# Fitting a nanobody to a NifB/NifX family protein

A glycine just past the end of a helix marks this site: with no side chain, it lets a binder come right up to the backbone. It belongs to the target, a NifB/NifX family molybdenum-iron cluster-binding protein from Cyanophyceae. All structures here are predictions, and every binding outcome is calculated from them rather than measured.

Target sequence: MKVAISCTGENLDAAIDPRFGRCAYFLLVDTETETSQAIANPGAKQPGGAGVQSATTVVQQGAQAVICGNLGPKAAQTLTAAGVKAYASNHATPREALEHLRQQKLSPLN

Starting nanobody (VHH): QVQLVESGGGLVQAGGSLRLSCVVSGSTFSSAVMGWYRQAPGKQRELVAAISSEGDTFYVDSVKGRFTISKDNAKKTVYLQMNSLKPEDTADYFCNLKNLSEPPYDVWGQGTQVTVSS

A model of the two together, with the target as the first chain:
């Protein structure tokens, strides 16, 4: 499964960024191959529409799920329209959040 | 129990049009997110377009302005109108039904082949 994670840095041990639309990075994780790739979030610098732009970015990268701290209503609508489920994870690393997702311990945001 | 049957694929010249249809049988259509995905040989399956239960649409950039997704709740049918077709649109096209909150979470059709000749 491909998962996009809002992150403050470029690896699985950095902090999850509480912001979805303006997070510094998205970590794109393939849970089957156990590989990850960081991309800088182009939405972070948008004067407006950051949530929609960030959602569009992760959907087009093939994300099937999203993990973030907070999700704005327009970002949630965009992810829902694309059939992408979003989950909340506060104060955890991407590594911990992925394990909690596997165990079905994360609360849905949409 | 839920089944998706695609139709409308075929061979078409570049610049041409096709309309794909996907008929859903079973109890879960109007509350689902319906989508069209495609898979070219040697590539991963990718989203093309989706439509939420509320009618909000999503398109990937490569098809915006050329493809239109729509649905008819009474007929339990989702459509993909594909205009201005290009050889790079050649792929197997798959209908998908997703429920974000309850089973069945993710249902796939068998696919319909679209081939665009230059």
């Amino acid at each position: 499964m491909k998962v996009a994670i809002s992150c403050t840095g470029e690896n699985l041990d950095a902090a999850i960024d509480p912001r979805f639309g303006r997070c510094a990075y998205f970590l794109l994780v393939d849970t089957e191959t156990e590989t990850s790739q960081a991309i800088a979030n182009p939405g972070a610098k948008q004067p407006g529409g950051a949530g929609v732009q960030s959602a569009t970015t992760v959907v087009q990268q093939g994300a099937q799920a999203v993990i973030c701290g907070n999700l704005g209503p327009k970002a949630a609508q965009t992810l829902t329209a694309a059939g992408v489920k979003a989950y909340a994870s506060n104060h955890a690393t991407p590594r911990e959040a992925l394990e909690h997702l596997r165990q079905q311990k994360l609360s849905p945001l949409n | 129990q839920v089944q998706l049957v695609e139709s409308g694929g075929g061979l078409v010249q570049a610049g041409g049009s096709l309309r794909l249809s996907c008929v859903v049988s079973g109890s879960t259509f109007s509350s689902a997110v319906m989508g069209w995905y495609r898979q070219a040989p040697g590539k991963q399956r990718e989203l093309v377009a989706a439509i939420s239960s509320e009618g909000d649409t999503f398109y990937v950039d490569s098809v915006k302005g050329r493809f239109t997704i729509s649905k008819d709740n009474a007929k339990k049918t989702v459509y993909l109108q594909m205009n201005s077709l290009k050889p790079e649109d050649t792929a197997d096209y798959f209908c998908n039904l997703k429920n974000l909150s309850e089973p069945p979470y993710d249902v796939w059709g068998q696919g319909t082949q679209v081939t665009v000749s230059s």

In the starting model, the binder's Val33 (CDR1), Lys98 and Leu100 (both CDR3) surround that glycine, target Gly83, while CDR2 lies against the preceding helix. Each mutant is made from the incumbent, the best design so far, and compared with it. Substitutions are always in the binder.

## Mutant 1

Q: Thr28 in CDR1 has no steady target contact, while Asp56 in CDR2 touches and hydrogen-bonds to target Gln77. What do Thr28Leu and Asp56Phe do?

A: Predicted binding is far weaker, and no reliable complex emerges. Both exchange a polar side chain for a hydrophobic one, but neither can be singled out as the cause.

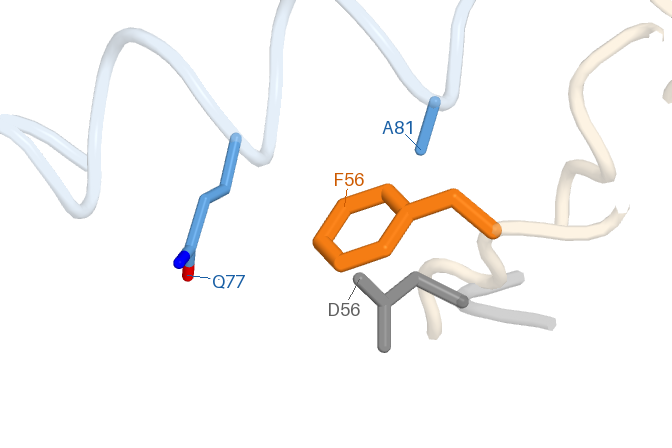
Asp56Phe is shown near target Gln77 and Ala81, with the old side chain gray, the new one orange and target residues blue. Throughout, dashed lines are the polar contacts of just the one model drawn; the discussion ignores those that don't recur across predictions.

## Mutant 2

Q: Binder Phe58 rests against target Thr56, Val59, Thr78, Ala81 and Ala82, and binder Ser101 grazes target Lys85. How do Phe58His and Ser101Thr fare?

A: The calculation strongly disfavors them and cannot place the binder with confidence. The smaller, more polar histidine probably suits this methyl-rich patch poorly, though Ser101Thr may contribute.

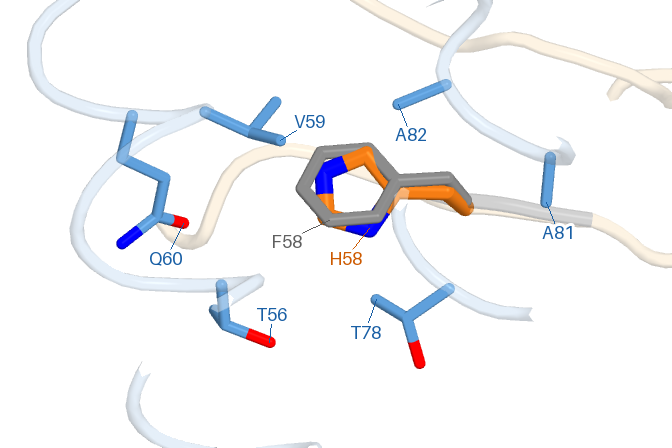
Phe58His is overlaid on the earlier pose beside target Thr56, Val59, Thr78, Ala81 and Ala82.

## Mutant 3

Q: Asn99Asp, Pro103Leu and Asp106Glu alter CDR3 residues that lack steady target contacts. What is the effect?

A: The mutant outperforms the starting design in silico and becomes the incumbent. Leu103 brushes target Gln104, the new acidic residues make no steady contact, and binder Leu100 loses its packing against target Thr80. These contacts do not explain the gain.

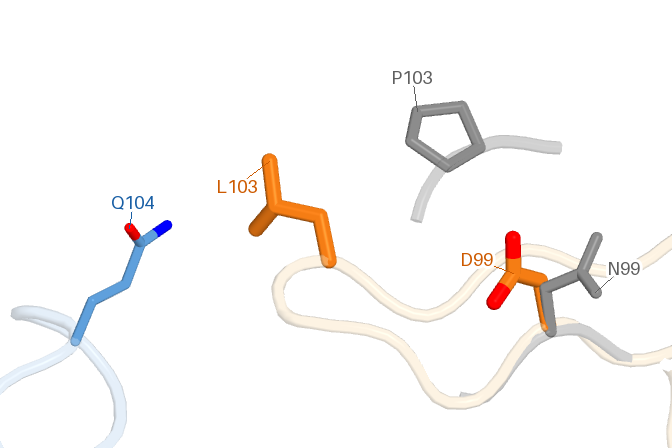
Pro103Leu and Asn99Asp appear with target Gln104, the old binder overlaid on the new pose.

## Mutant 4

Q: Pro104 in CDR3 lightly touches target Lys85 and Tyr87. What follows from Pro104Gly?

A: It is expected to enhance affinity and is carried forward. Gly104 has no steady contact itself, but binder Leu100 gains packing against target Thr80 and Lys85, and binder Leu103 against target Met1. Replacing rigid proline with flexible glycine probably lets the loop seat both leucines.

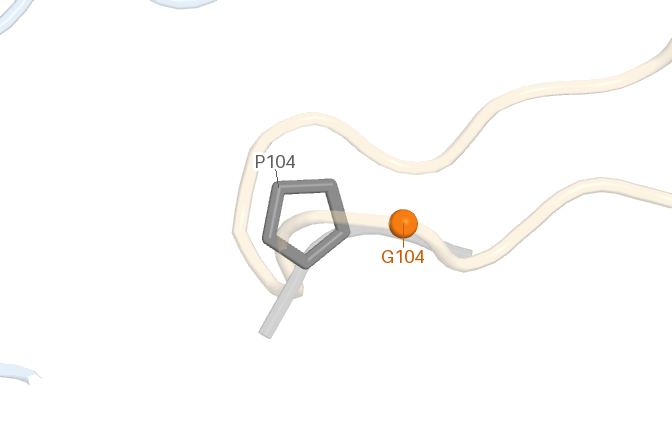
Pro104Gly is shown with the old binder overlaid on the new pose and no target residue close enough to draw.

## Mutant 5

Q: Binder Ile51 grazes target Ala81, and binder Leu103 now nestles against target Met1, Tyr87 and Leu101. What happens with Ile51Thr and Leu103Tyr?

A: The pair underperforms badly in silico, leaving the binding mode uncertain. Tyrosine may be too bulky for the leucine's niche, or threonine may weaken the support beneath CDR2.

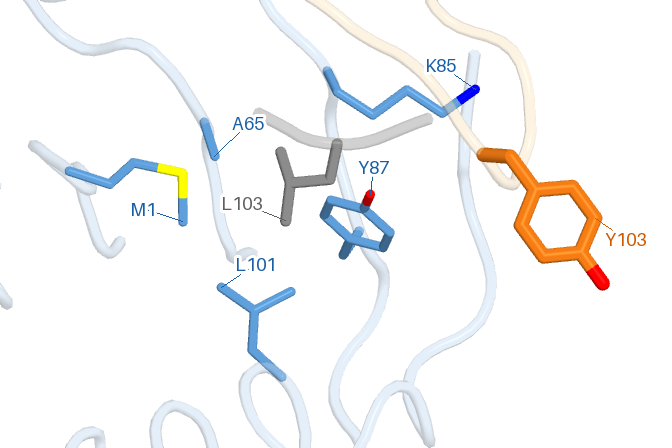
Leu103Tyr is overlaid on the earlier pose near target Met1, Tyr87 and Leu101.

## Mutant 6

Q: Ala50 in CDR2 sits against target Ala82. How does Ala50Pro compare?

A: It is expected to reduce affinity sharply, and the model finds no dependable arrangement. Proline lacks a backbone NH and restricts the chain, so it may distort the strand leading into the CDR2 loop.

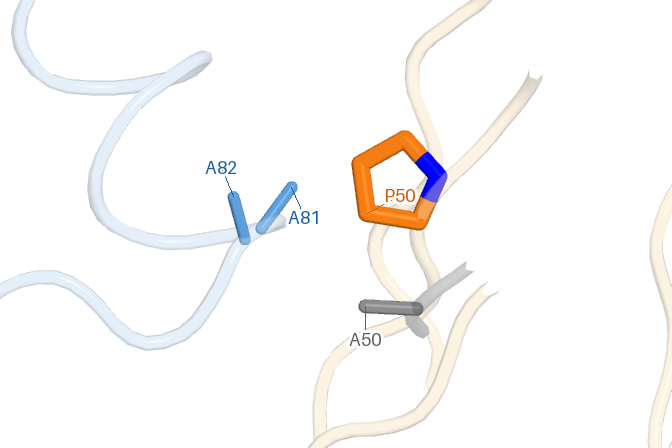
Ala50Pro is shown beside target Ala81 and Ala82.

## Mutant 7

Q: In CDR2, Ser53 has no steady contact, while Asp56 touches and hydrogen-bonds to target Gln77. What do Ser53Gly and Asp56Tyr bring?

A: Predicted binding is stronger, and both join the incumbent. Tyr56 lies against target Gln77 without the hydrogen bond, and Gly53 makes no steady contact. The ring may offer a broader packing surface, or glycine may ease the turn; their effects are not separated.

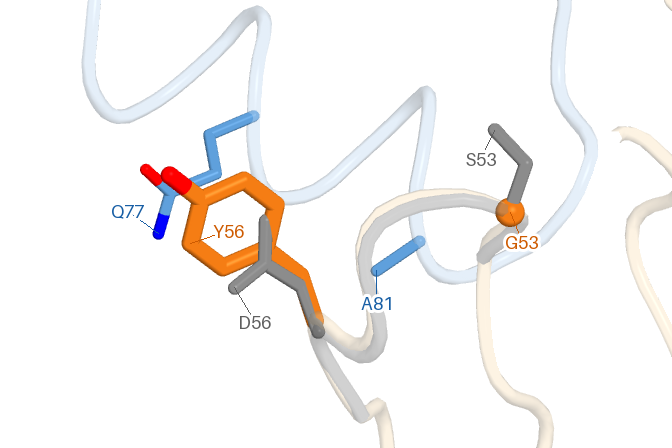
Asp56Tyr and Ser53Gly appear with target Gln77 and Ala81.

## Mutant 8

Q: The incumbent's Ser52 contacts target Thr80, while its Glu102 has no steady partner. What results from Ser52Asp and Glu102Arg?

A: The calculation favors the pair, so both are kept. Asp52 meets target Ala81 as well as Thr80, while Arg102 has no steady contact. A closer fit to the helix could explain the gain, as could the redistributed charge.

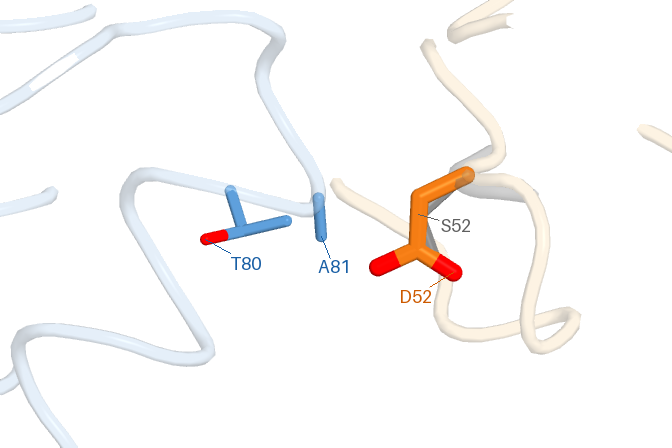
Ser52Asp is shown beside target Thr80 and Ala81.

## Mutant 9

Q: Binder Tyr56 leans on target Gln77, and binder Leu103 on target Met1, Tyr87 and Leu101. How do Tyr56Phe and Leu103Ser fare?

A: They are expected to hurt greatly, and no convincing complex is modelled. Small, polar serine probably cannot fill leucine's hydrophobic niche, though this mutant alone cannot divide the blame.

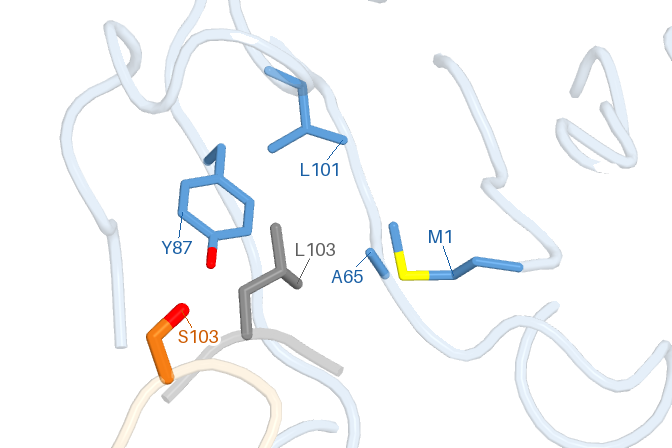
Leu103Ser is overlaid on the earlier pose near target Met1, Tyr87 and Leu101.

## Mutant 10

Q: What does Tyr56Phe do alone, removing the hydroxyl from the ring that lies against target Gln77?

A: Predicted binding is essentially unchanged, and the incumbent keeps Tyr56. Phe56 makes the same contact, so the hydroxyl seems dispensable. This points to Leu103Ser as the problem in mutant 9, and suggests that mutant 1 suffered from Thr28Leu or its different background.

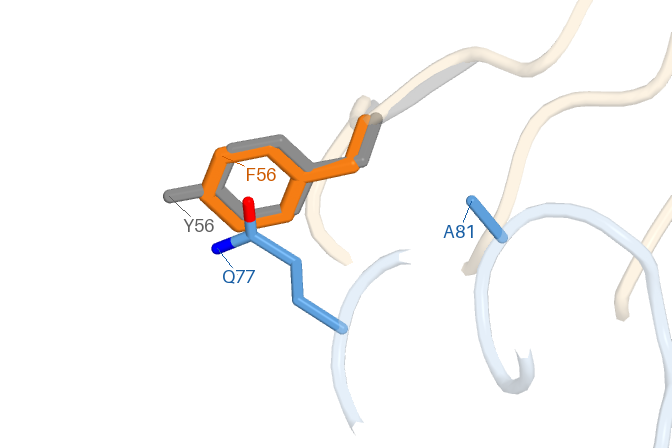
Tyr56Phe is shown near target Gln77 and Ala81.

## Mutant 11

Q: In CDR3, Lys98 covers target Gly83, and Leu103 meets target Met1, Tyr87 and Leu101. What is the effect of Lys98Ile with Leu103Phe?

A: The mutant is heavily disfavored by the calculation, and its placement is unresolved. Both new residues are hydrophobic, so shape may matter: isoleucine lacks lysine's reach, and a flat ring may fit poorly where leucine sat. Losing the charge could also count.

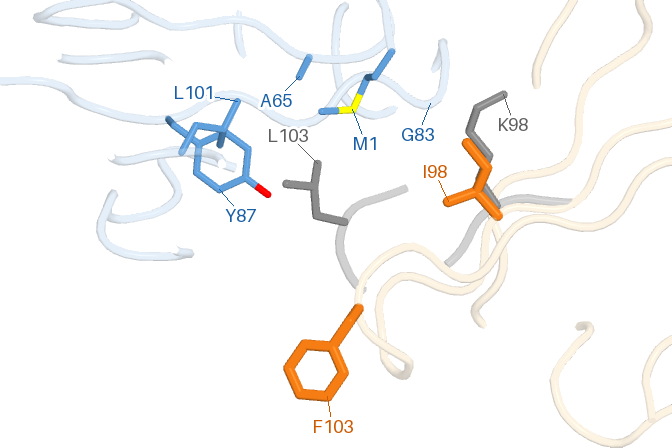
Leu103Phe and Lys98Ile are overlaid on the earlier pose with target Met1, Gly83, Tyr87 and Leu101.

## Mutant 12

Q: Binder Val33 touches target Gly83, and binder Phe58 spans the methyl-rich patch. Binder Leu100 contacts target Thr80, Gly83 and Lys85, with a backbone hydrogen bond to the last. What do Val33Asn, Phe58Leu and Leu100Phe do?

A: Predicted binding is much weaker. Asn33 keeps its contact and hydrogen-bonds to the backbone of target Thr80. Phe100 adds target Val84 and Asn110 but loses the backbone bond, and Leu58 retains only target Thr78.

Elsewhere, hydrogen bonds appear from binder Leu47, Lys98 and Gly104 to target Gln60, Ala82 and Gln64, respectively, while binder Ala50, Asp52 and Val60 lose packing. The new bonds apparently cannot repay a loosened CDR2 face, though no one substitution is isolated.

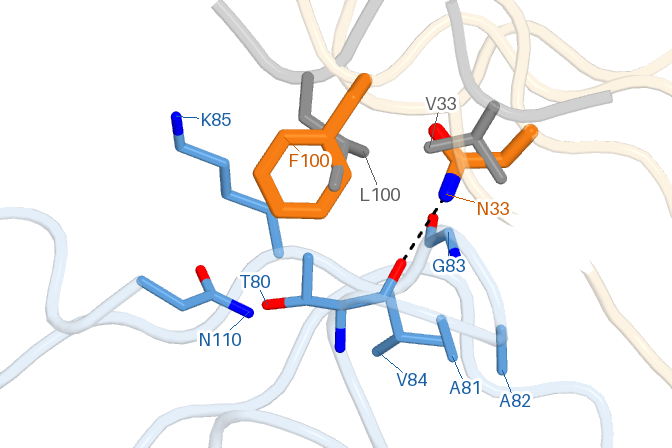
Leu100Phe and Val33Asn appear with target Thr80, Gly83, Val84, Lys85 and Asn110.

## Mutant 13

Q: In CDR2, Ile51 skims target Ala81, and Tyr59 has no steady contact. How do Ile51Gly and Tyr59Trp compare?

A: They underperform by a wide margin in silico. Gly51 forms a backbone-to-backbone hydrogen bond with target Ala81, and binder Leu47 engages target Val59, Gln60 and Ala82. However, binder Ala50 and Asp52 lose their packing on the helix, suggesting that the substitutions shift how CDR2 sits.

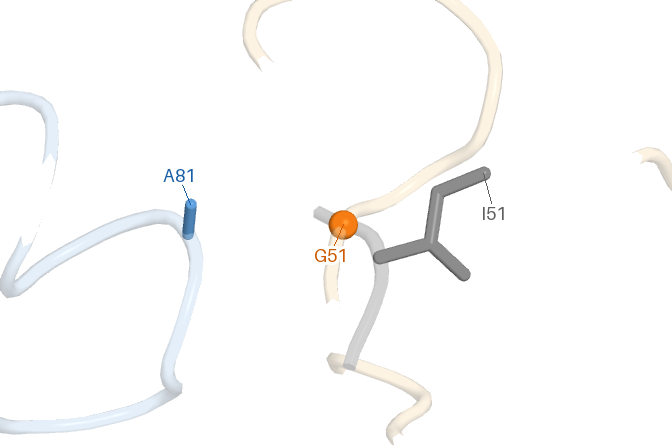
Ile51Gly is shown beside target Ala81.

## Mutant 14

Q: Ala50Thr, Leu100Arg and Leu103Lys replace residues lying against target Ala82, the target's Gly83 region and its Met1 niche, respectively. What happens?

A: The combination is expected to reduce affinity severely, and no trustworthy pose results. Charged groups probably make poor replacements for the packed leucines, and threonine may crowd target Ala82.

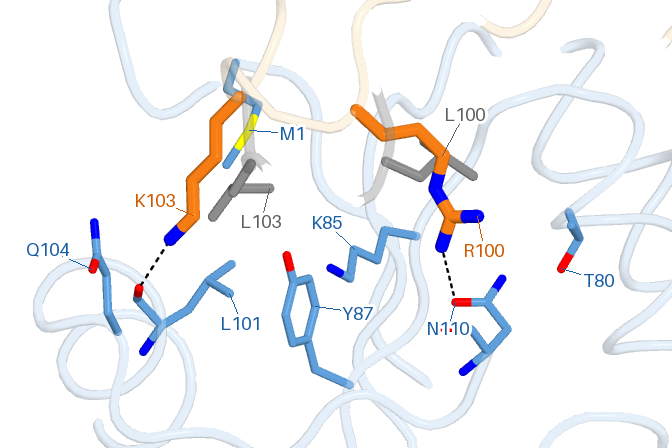
Leu100Arg and Leu103Lys appear with target Met1, Thr80, Lys85, Tyr87 and Leu101.

## Mutant 15

Q: Binder Phe58 covers the patch around target Val59 and Thr78, and binder Leu100 meets target Thr80, Gly83 and Lys85. What comes of Phe58Gly and Leu100Tyr?

A: The calculation strongly disfavors them and settles on no clear orientation. Glycine removes the ring altogether, probably leaving the patch bare, while tyrosine may be too large for the leucine's place.

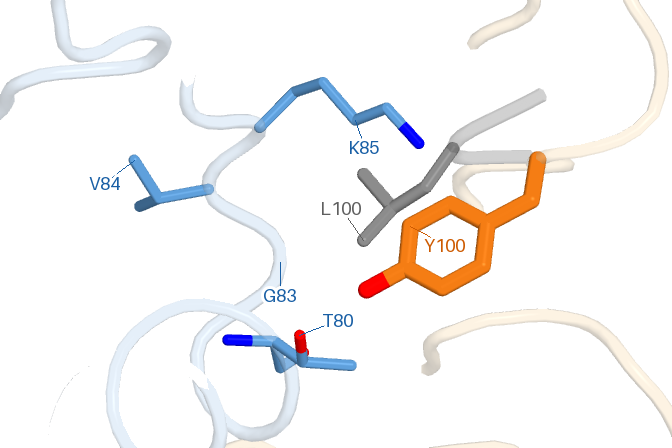
Leu100Tyr is overlaid on the earlier pose near target Thr80, Gly83, Val84 and Lys85.

## Mutant 16

Q: Binder Ala50 and Asp52 line target residues Thr80 to Ala82, while binder Leu103 occupies the niche by target Met1. How do Ala50Gly, Asp52Trp and Leu103Thr fare?

A: Predicted binding is far weaker, with no reliable geometry to inspect. Glycine and threonine offer less nonpolar surface, and tryptophan adds bulk beside the helix; any of these could be responsible.

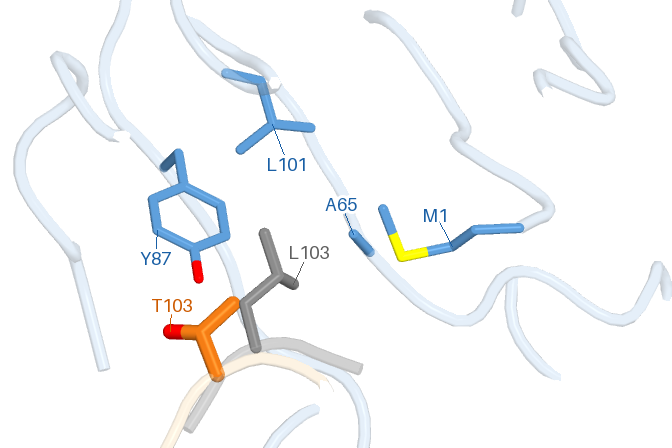
Leu103Thr is overlaid on the earlier pose near target Met1, Tyr87 and Leu101.

## Mutant 17

Q: In the binder, Asp52 contacts target Thr80 and Ala81, Tyr56 contacts target Gln77, and Leu103 contacts target Met1, Tyr87 and Leu101. What follows from Asp52Ser, Tyr56Phe and Leu103Ile?

A: Together they are expected to hurt considerably. Phe56 holds its contact, but Ser52 only grazes its partners, and Ile103 merely brushes target Tyr87 and Gln104. Since Tyr56Phe was neutral alone, the shorter serine or isoleucine's different branching is the likelier cause.

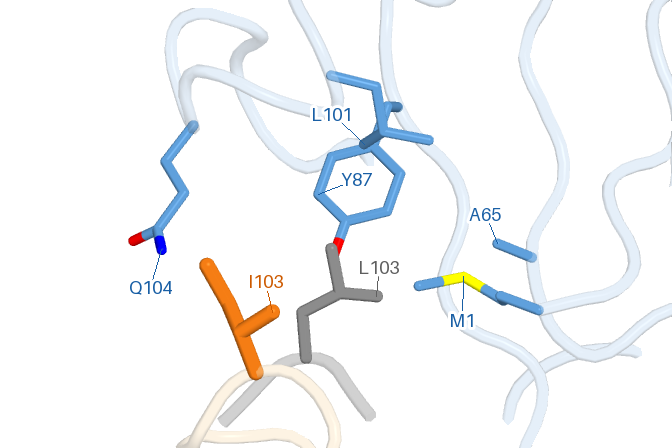
Leu103Ile is shown with target Met1, Tyr87, Leu101 and Gln104.

## Mutant 18

Q: Binder Ala50 faces target Ala82, and binder Tyr56 rests on target Gln77. What do Ala50Arg and Tyr56His do?

A: This mutant greatly underperforms in silico and cannot be positioned reliably. Arginine probably finds too little room where a methyl group sat, although histidine's share is unknown.

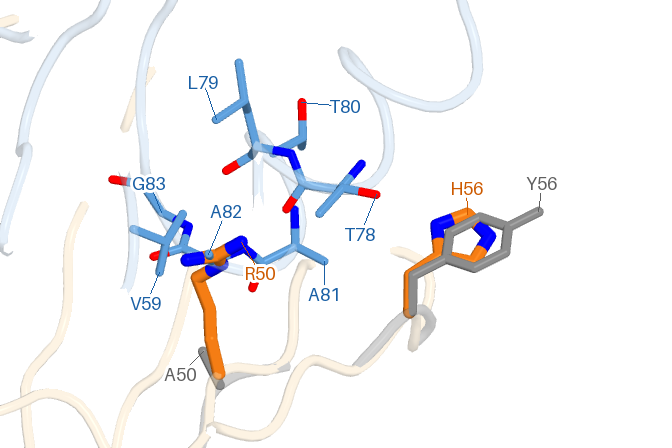
Ala50Arg and Tyr56His are overlaid on the earlier pose with target Val59 and Thr78 through Gly83.

## Mutant 19

Q: In the binder, Ala50 contacts target Ala82, Thr57 skims target Ala81, and Lys98 lies on target Gly83. What results from Ala50Val, Thr57Gln and Lys98His?

A: They are expected to reduce affinity steeply, and the modelled complex is uncertain. Even valine may be too large opposite target Ala82, or histidine may fail to mimic lysine's flexible chain. A role for Thr57Gln cannot be excluded.

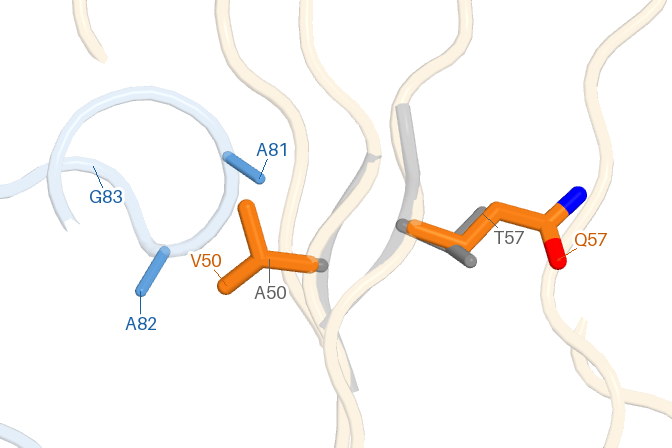
Ala50Val and Thr57Gln are overlaid on the earlier pose near target Ala81, Ala82 and Gly83.

## The final design

Mutant 8 is the overall best, with a confidently modelled interface and far stronger predicted binding than the start. It carries Ser52Asp, Ser53Gly, Asp56Tyr, Asn99Asp, Glu102Arg, Pro103Leu, Pro104Gly and Asp106Glu.

Final sequence: QVQLVESGGGLVQAGGSLRLSCVVSGSTFSSAVMGWYRQAPGKQRELVAAIDGEGYTFYVDSVKGRFTISKDNAKKTVYLQMNSLKPEDTADYFCNLKDLSRLGYEVWGQGTQVTVSS

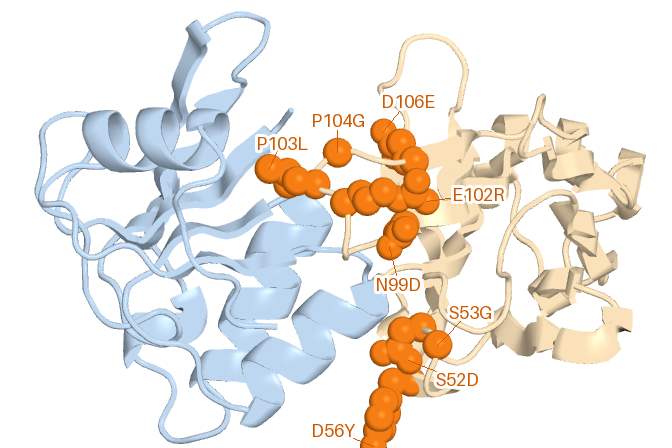
The final complex shows the target in pale blue and the binder in pale orange, with side chains that differ from the start as orange spheres.

## What this target wants from a binder

The predictions favor closely fitted, mostly nonpolar packing. In CDR2, that means Phe58 across the target's methyl-rich helical patch, a small Ala50 against target Ala82, a compact Asp52 by target Thr80 and Ala81, and tyrosine or phenylalanine at position 56 against target Gln77. Framework Val60 and Asp61 hold target Gln60, while binder Val33 and Lys98 cover target Gly83.

In CDR3, they favor Leu100 across target Thr80, Gly83 and Lys85, with its backbone hydrogen bond intact, and Leu103 among target Met1, Tyr87 and Leu101. Binder Gly104, the only gain traced to a single substitution, appears to let both settle.

The predictions disfavor proline at binder position 50. They also disfavor designs that otherwise replace binder Ala50, Ile51 or Lys98, shrink Phe58, or exchange either CDR3 leucine, although that evidence comes from combined substitutions. Extra hydrogen bonds are not expected to help when they come at the cost of this packing.